Side chain substitutions in a nanobody against a SiaC family protein

The target is a SiaC family regulatory phosphoprotein domain-containing protein from Cytophagales.

Target sequence: MKSLLIESTPYTPKVWLDTKTNIFEISGESYSDDTVAFFEPIMEWLQEFLTKNTQPIEFNFCMNYLNTGTSKRFVMIISILEDYYKSSKVWTEVNWFVHTDDADIMTIGEDFQEYFETIPINIKFIRE

Starting nanobody, numbered sequentially along the chain: EVQLVESGGGLVQAGGSLRLSCVASGITVEQSALAWYRQPPGNERDWVATIVQEVTAYADSVKGRFTVSRDNAKNTLYLQMNSLEPEDTATYYCWDVGHEIWGQGTLVTVSS

In silico complex, binder last:
């Protein structure tokens, strides 16, 4: 399956789902009021990829900002990954990157850790 | 400057077909995340379809009836609408997801 690369824009994050390494990234800022249009094709791609994948997955979130709509989409993406991890037994992990002093981003990552009981969600800190 | 210009709307009988066009300038449709939305009279805009790279996604209400596509040489996004129903009556908008730019809209009216 071909890798998916969506470059960042003023309102939407960068998405790089690299099938050669199985290191997936969503990064930057998400201000768009319309998360449906942006994230539905990404989630469709991910669900199709997971039907074919047998290799470990590292899914990295490196956000400087995200609105509430985007955080709800991330819950849906992580739910897809957790269901895959539980059913396939293929190692699947999420890394939540936080810039120092970003309490809002930190809190979102902690909420994800509390909500998802099975998939590893690792909070990782980026330089000040 | 990014501009999106929709065309192809009109009056069509239920069960009919219509193809909408969205001509883009200031962006390349090949490299952009582009969407169709519709606004039924007196209602909010609803997402219809998105195309980005080789991936498409559709709202449940239009799956199997509508097809989004593009012509990179003409820098144009299309929406092929088949098996139209009166509930499809709306102003249809092209939307550049990444820049949050709307077109002017094109009206589709589906009569019984």
């Amino acid at each position: 399956m071909k890798s998916l690369l969506i470059e960042s824009t003023p309102y939407t994050p960068k998405v790089w789902l690299d099938t050669k390494t199985n290191i997936f990234e969503i990064s930057g800022e998400s201000y768009s009021d319309d998360t449906v249009a942006f994230f539905e094709p990404i989630m469709e791609w991910l669900q199709e990829f997971l039907t074919k994948n047998t290799q470990p997955i590292e899914f990295n979130f490196c956000m400087n900002y995200l609105n509430t709509g985007t955080s709800k989409r991330f819950v849906m993406i992580i739910s897809i990954l957790e269901d895959y991890y539980k059913s396939s037994k293929v190692w699947t992990e999420v890394n939540w990157f936080v810039h120092t002093d970003d309490a809002d981003i930190m809190t979102i990552g902690e909420d994800f850790q509390e909500y998802f009981e099975t998939i590893p969600i690792n909070i990782k800190f980026i330089r000040e | 400057e990014v501009q999106l210009v929709e065309s192809g709307g009109g009056l069509v009988q239920a069960g009919g077909s219509l193809r909408l066009s969205c001509v883009a300038s200031g962006i390349t449709v090949e490299q952009s995340a582009l969407a169709w939305y519709r606004q039924p009279p007196g209602n909010e805009r609803d997402w219809v379809a998105t195309i980005v790279q080789e991936v498409t996604a559709y709202a449940d209400s239009v799956k199997g009836r509508f097809t989004v596509s593009r012509d990179n040489a003409k820098n144009t996004l299309y929406l092929q609408m088949n098996s139209l129903e009166p509930e499809d009556t709306a102003t249809y908008y092209c939307w550049d997801v990444g820049h949050e730019i709307w077109g002017q809209g094109t009206l589709v009216t589906v009569s019984s």

Every structure and outcome below is computed, and none has been measured.

Round 1. V55Y, in CDR2, is predicted to be deleterious, so the starting design remains the current lead. Val55 rests against the target's helical Pro41 and Trp45. Tyrosine keeps the Trp45 contact, reaches Leu4, and hydrogen bonds to Trp45 and the Lys2 backbone, but leaves Pro41. The new bonds may not make up for losing a close nonpolar fit against the proline ring.

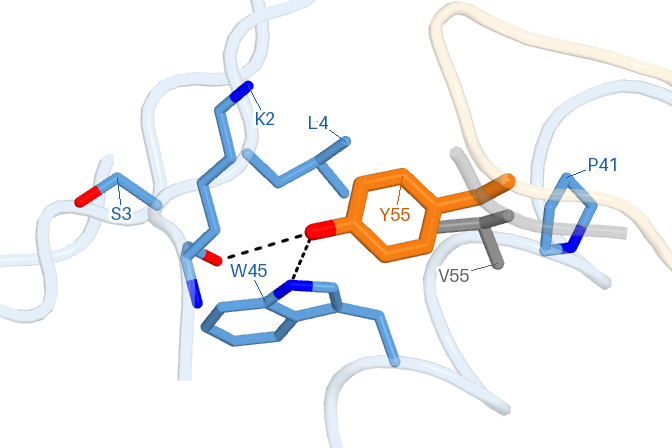
V55Y, with the old side chain in gray, the new one in orange, and target residues including Lys2, Leu4, Pro41 and Trp45 in blue. In every panel, a dashed line is a polar contact in that particular model; the text counts only contacts that most of the models share.

Round 2. A57V+G98A, in CDR2 and CDR3, scores far below the lead. Val57 adds target Glu44 to alanine's contacts with Glu40 and Pro41, while Ala98 loses glycine's backbone hydrogen bond to target Thr9. Elsewhere, binder Gln53 gains a bond to the target's Ser3 backbone, and binder Thr50 loses its packing against target Ala37. The cost cannot be assigned to either substitution alone.

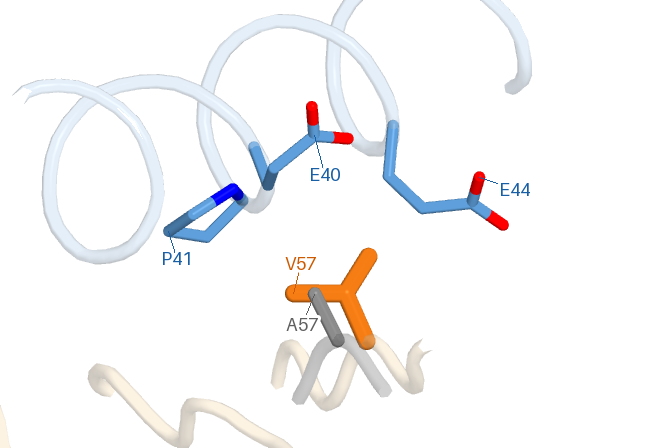
A57V beside target Glu40, Pro41 and Glu44.

Round 3. V97L+G98A, both in CDR3, is predicted to be harmful. Leucine meets target Phe38 just as valine does, and Ala98 again gives up the bond to target Thr9. The changes at binder Gln53 and Thr50 also recur, which suggests that they follow from the shared G98A, although neither pair isolates it.

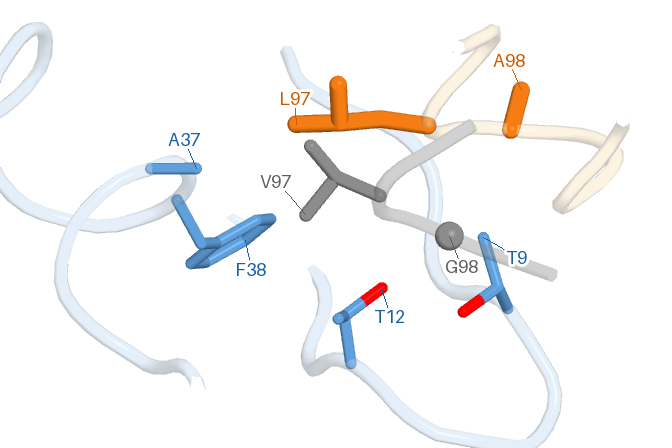
V97L+G98A with target Thr9, Thr12, Ala37 and Phe38.

Round 4. T50I, in CDR2, is predicted to be strongly deleterious. Thr50 lies against target Ala37 and Pro41 and hydrogen bonds to the Ala37 backbone. The variant cannot be placed reliably on the target. Isoleucine is larger and has no hydroxyl, so crowding and a lost hydrogen bond are both plausible causes.

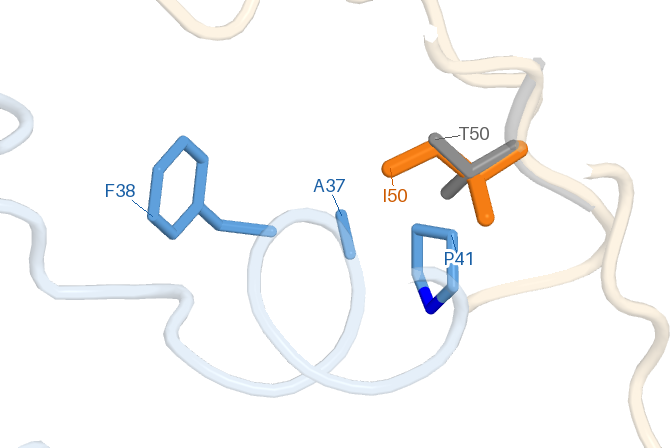
T50I laid onto the earlier design's pose, near target Ala37, Phe38 and Pro41.

Round 5. A57H+V97I scores far below the current lead. In the lead, Ala57 touches target Glu40 and Pro41, and Val97 touches target Phe38. Both substitutions add bulk facing this helix, but with no dependable model of the variant complex, the contacts cannot show which is responsible.

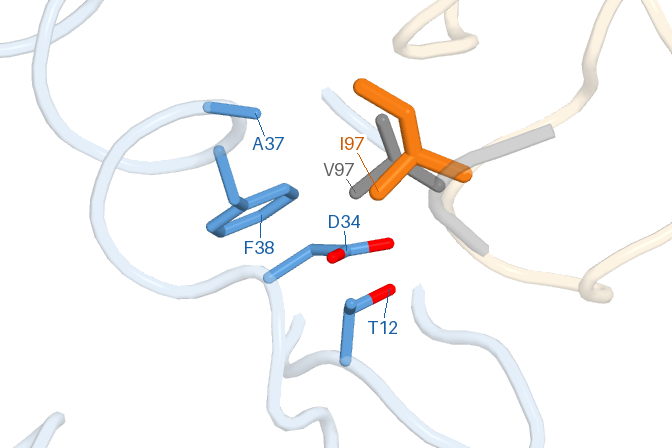
V97I among target Thr12, Asp34, Ala37 and Phe38.

Round 6. G98N is predicted to be harmful. Asparagine leans on target Thr9 but loses the backbone hydrogen bond that glycine makes there, and binder Thr50 stops packing against target Ala37. The new amide finds no hydrogen bond partner on the target, which may leave those losses unpaid.

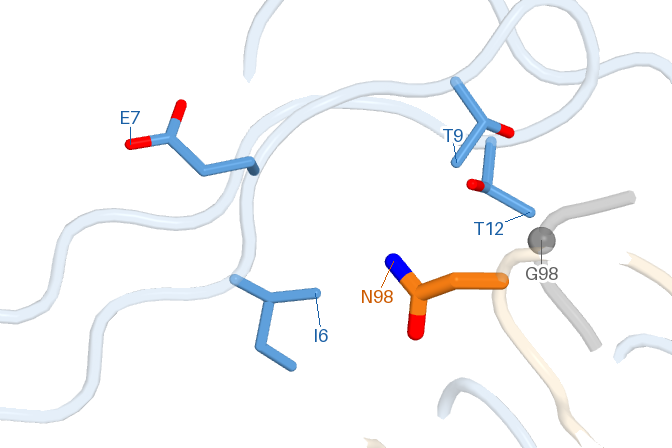
G98N next to target Ile6, Glu7, Thr9 and Thr12.

Round 7. V97T is predicted to be neutral and is not carried forward. Threonine has roughly valine's shape, with a hydroxyl replacing a methyl group, and its contact moves from target Phe38 to Ala37. The exchange appears to be about even.

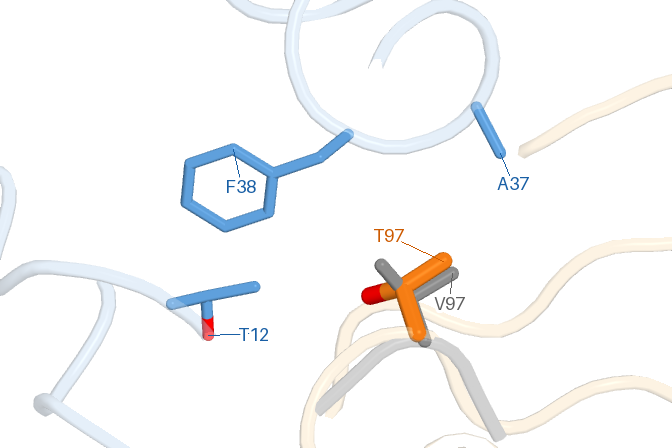
V97T with target Thr12, Ala37 and Phe38.

Round 8. A35I, in CDR1, scores below the lead. Alanine only grazes target Ala37, whereas isoleucine presses against it, and binder Val97 gains contact with target Thr12. However, binder Tyr37 and Thr50 lose their packing against Ala37, and binder Gly98 loses its bond to target Thr9. The larger side chain seems to win its contact by displacing its neighbors.

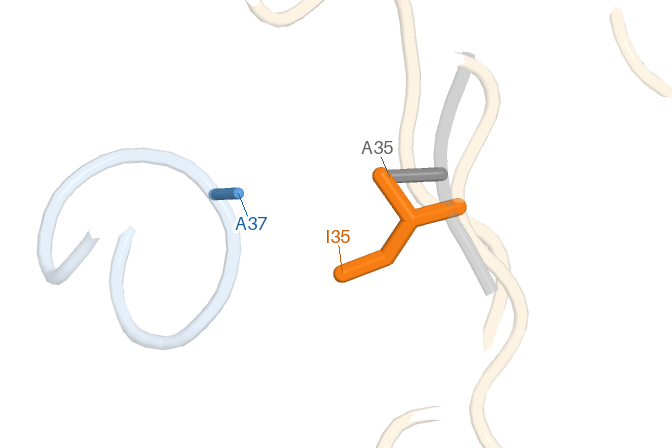
A35I facing target Ala37.

Round 9. E54L, in CDR2, is predicted to be deleterious. Glu54 forms a salt bridge with target Lys2, while leucine makes no lasting contact with the target. Losing the charge pair is the simplest explanation, since a nonpolar side chain offers nothing to lysine's charged tip.

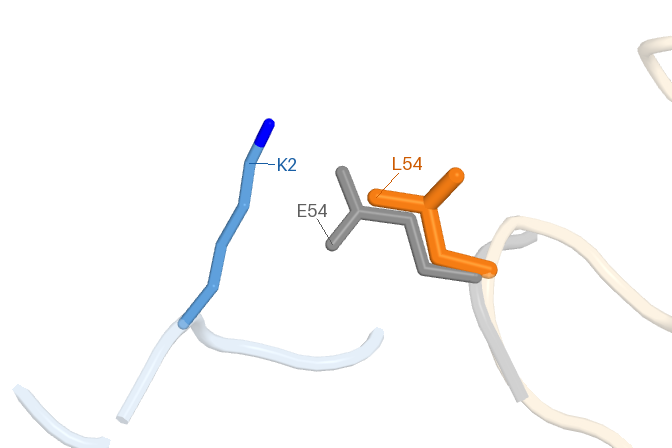
E54L near target Lys2.

Round 10. E100G, in CDR3, is predicted to be harmless, and the lead stays as it is. Glu100 lies against target Tyr11 and hydrogen bonds to target Ser32, and glycine keeps neither interaction. The contacts do not explain why this costs nothing, a reminder that a modelled hydrogen bond can be dispensable.

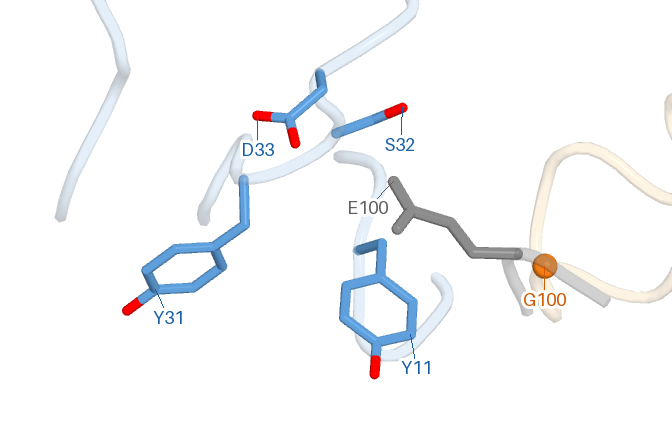
E100G with target Tyr11, Tyr31, Ser32 and Asp33.

Round 11. V97L+E100P is predicted to be beneficial and becomes the current lead. Where valine meets only target Phe38, Leu97 spans Asp34, Ala37 and Phe38. Pro100 keeps the contact with target Tyr11 but drops the bond to Ser32. Binder Trp95 gains a hydrogen bond to target Asp34, while binder Tyr37 loses its packing there and Gly98 its bond to target Thr9. Proline restricts the backbone and may shape CDR3 so that leucine fits more fully, but the credit belongs to the pair.

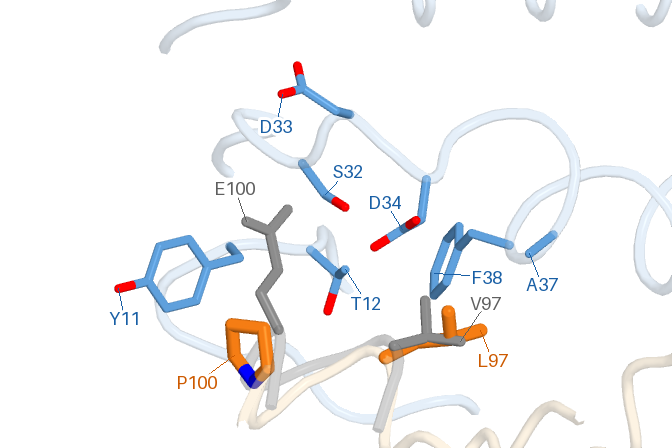
V97L+E100P with target residues including Tyr11, Asp34, Ala37 and Phe38.

Round 12. G98Q scores above the new lead and is carried forward. Glycine now only brushes target Thr9, Tyr11 and Thr12. Glutamine settles against target Thr9, Thr12 and Phe38 and hydrogen bonds to Thr12 and the Glu7 backbone. Binder Gln53 also gains a bond to the target's Ser3 backbone. Glutamine's extra methylene may reach partners that asparagine misses in round 6, although the surrounding CDR3 differs too.

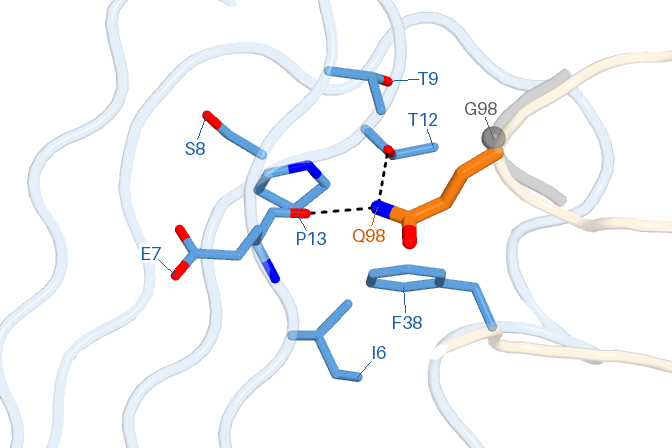
G98Q among target residues including Glu7, Thr9, Thr12 and Phe38.

Round 13. A57V, now on its own, is predicted to be harmful. Valine again adds target Glu44 to the Glu40 and Pro41 contacts, and binder Val55 reaches Glu44 as well. In CDR3, however, Leu97 loses target Asp34 and Gln98 loses its packing against target Thr12. Extra bulk against the helix may disturb the fit elsewhere.

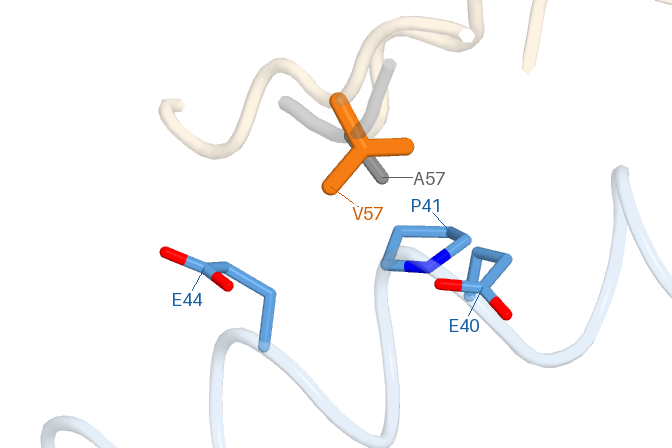
A57V opposite target Glu40, Pro41 and Glu44.

Round 14. Q98Y scores far below the current lead. Tyrosine keeps the bond to the target's Glu7 backbone and lies along Ile6 and Glu7, but abandons Thr9, Thr12 and Phe38. Binder Trp95 loses its bond to target Asp34, and binder Leu97 loses target Asp34 and Ala37. A rigid ring probably cannot follow glutamine's path without moving the rest of CDR3.

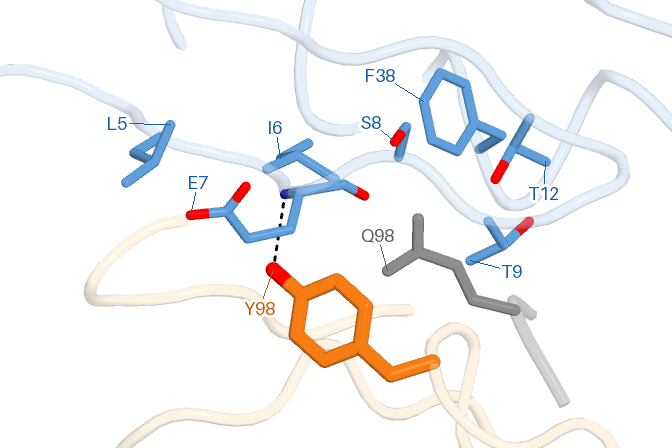
Q98Y with target residues including Ile6, Glu7, Thr9, Thr12 and Phe38.

Round 15. V52Y, in CDR2, is predicted to be strongly deleterious. Valine sits against target Ile6 and Pro41. Tyrosine retains both, adds Leu4 and hydrogen bonds to the target's Ile42 backbone, while binder Gln53 loses its bond to target Ser3. These contacts do not account for so large a drop, though the ring may be too bulky for the space between strand and helix.

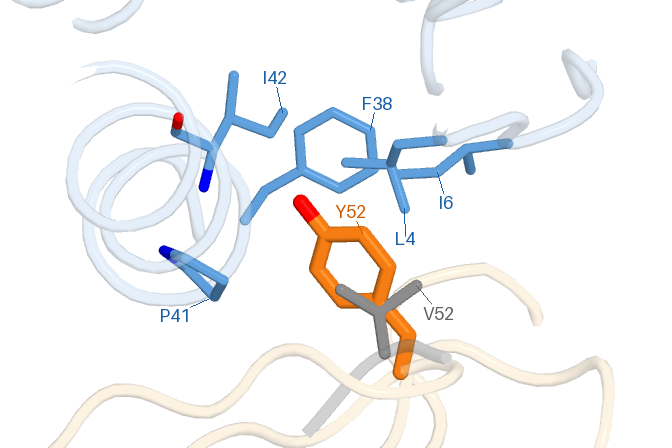
V52Y among target Leu4, Ile6, Phe38, Pro41 and Ile42.

Round 16. A57Y+W95K, in CDR2 and CDR3, is predicted to be very harmful. Tyr57 extends alanine's contacts to target Glu44, and Lys95 replaces tryptophan's hydrogen bond and packing at target Asp34 with a salt bridge. Binder Gln98 gains a backbone bond to target Thr9. In the binder's framework, though, Tyr37 loses target Ala37 and Trp47 loses target Val36 and Glu40. That loosening may outweigh the gains, and either substitution could cause it.

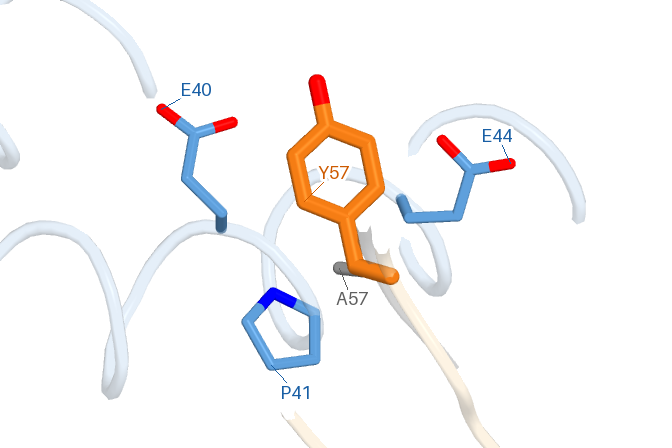
A57Y beside target Glu40, Pro41 and Glu44.

Round 17. A33I, in CDR1, is predicted to be helpful and joins the lead. Alanine has no consistent target contact, whereas isoleucine reaches target Phe38. A branched hydrocarbon suits an aromatic ring, and the gain probably comes from covering nonpolar surface. Unlike A35I, this substitution costs no contacts elsewhere.

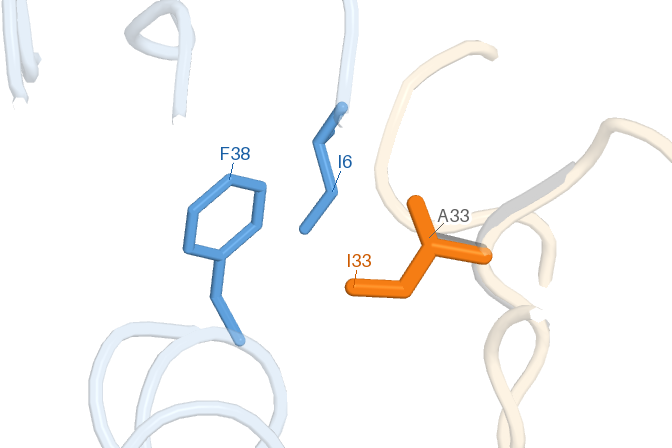
A33I with target Ile6 and Phe38.

Round 18. V52E scores far below the current lead. Val52 in this lead nestles among target Leu4, Ile6 and Pro41, and the glutamate variant yields no trustworthy bound arrangement. Burying a charge among these nonpolar side chains would be expected to be costly.

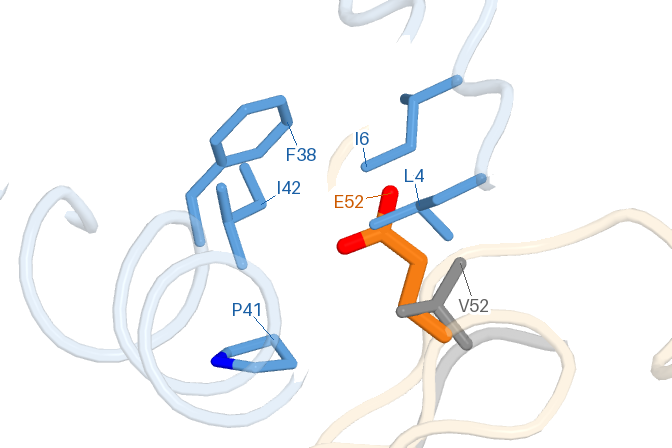
V52E laid onto the earlier design's pose, near target Leu4, Ile6, Phe38, Pro41 and Ile42.

Round 19. V52T+A57M is predicted to be strongly deleterious. Thr52 loses valine's nonpolar contacts and merely skims target Leu4, while Met57 leaves target Glu40 and Pro41 for Trp45. The whole nanobody shifts: its Ile33 moves from target Phe38 to Ile6, its Trp47 trades target Val36 for Pro41, and its Tyr37 bonds to the target's Ala37 backbone instead of Asp34. Polarity at position 52, length at position 57, or both could drive the move.

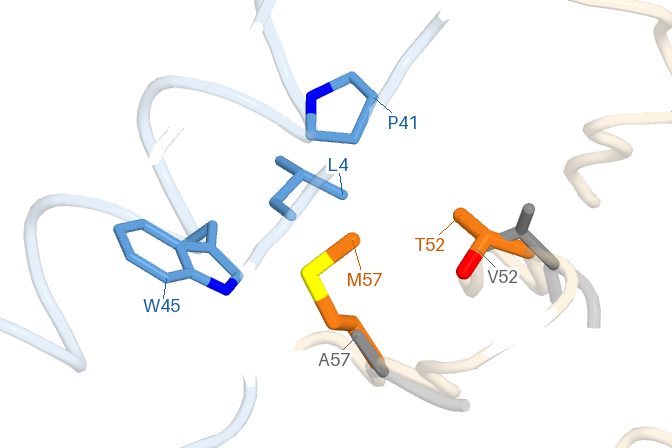
V52T+A57M with target Leu4, Pro41 and Trp45, with the old binder laid onto the new pose.

The best design is the lead from round 17, A33I+V97L+G98Q+E100P. It scores far above the starting nanobody, and its interface is predicted with confidence.

Final sequence: EVQLVESGGGLVQAGGSLRLSCVASGITVEQSILAWYRQPPGNERDWVATIVQEVTAYADSVKGRFTVSRDNAKNTLYLQMNSLEPEDTATYYCWDLQHPIWGQGTLVTVSS

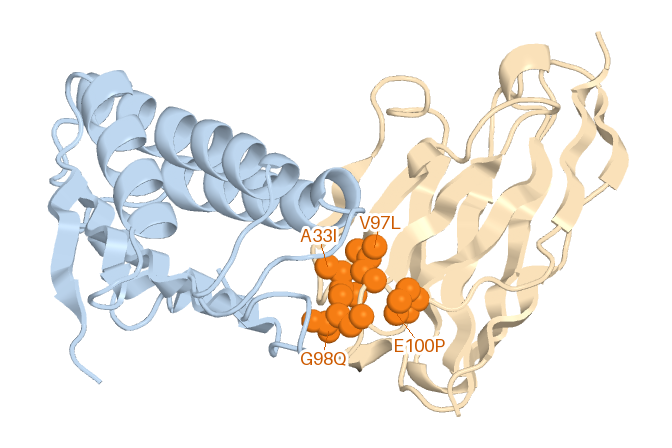
The whole final complex, with the target in pale blue, the binder in pale orange and the side chains that differ from the start as orange spheres.

Against this target, the predictions favor aliphatic side chains around target Phe38, supplied by binder Ile33 and Leu97, the latter paired with Pro100 against target Tyr11. At binder position 98 they favor a long, flexible, polar side chain, glutamine, which can bond to target Thr12 and the Glu7 backbone. The binder's aromatic residues hold the neighboring surface, with Tyr37 and Trp95 bonding to target Asp34, and Trp47 covering target Val36, Ala37 and Glu40.

In CDR2, the predictions favor keeping the compact residues around target Pro41: Thr50 with its hydroxyl, nonpolar Val52 and Val55, and small Ala57. Beside them, binder Gln53 bonds to the backbone of target Ser3 and Leu5, and acidic Glu54 pairs with target Lys2. The predictions disfavor added bulk at binder positions 35, 50 and 57, aromatic rings at 52, 55 and 98, a negative charge at 52, and loss of the charge at 54. A new contact is best judged together with whatever the rest of the interface gives up for it.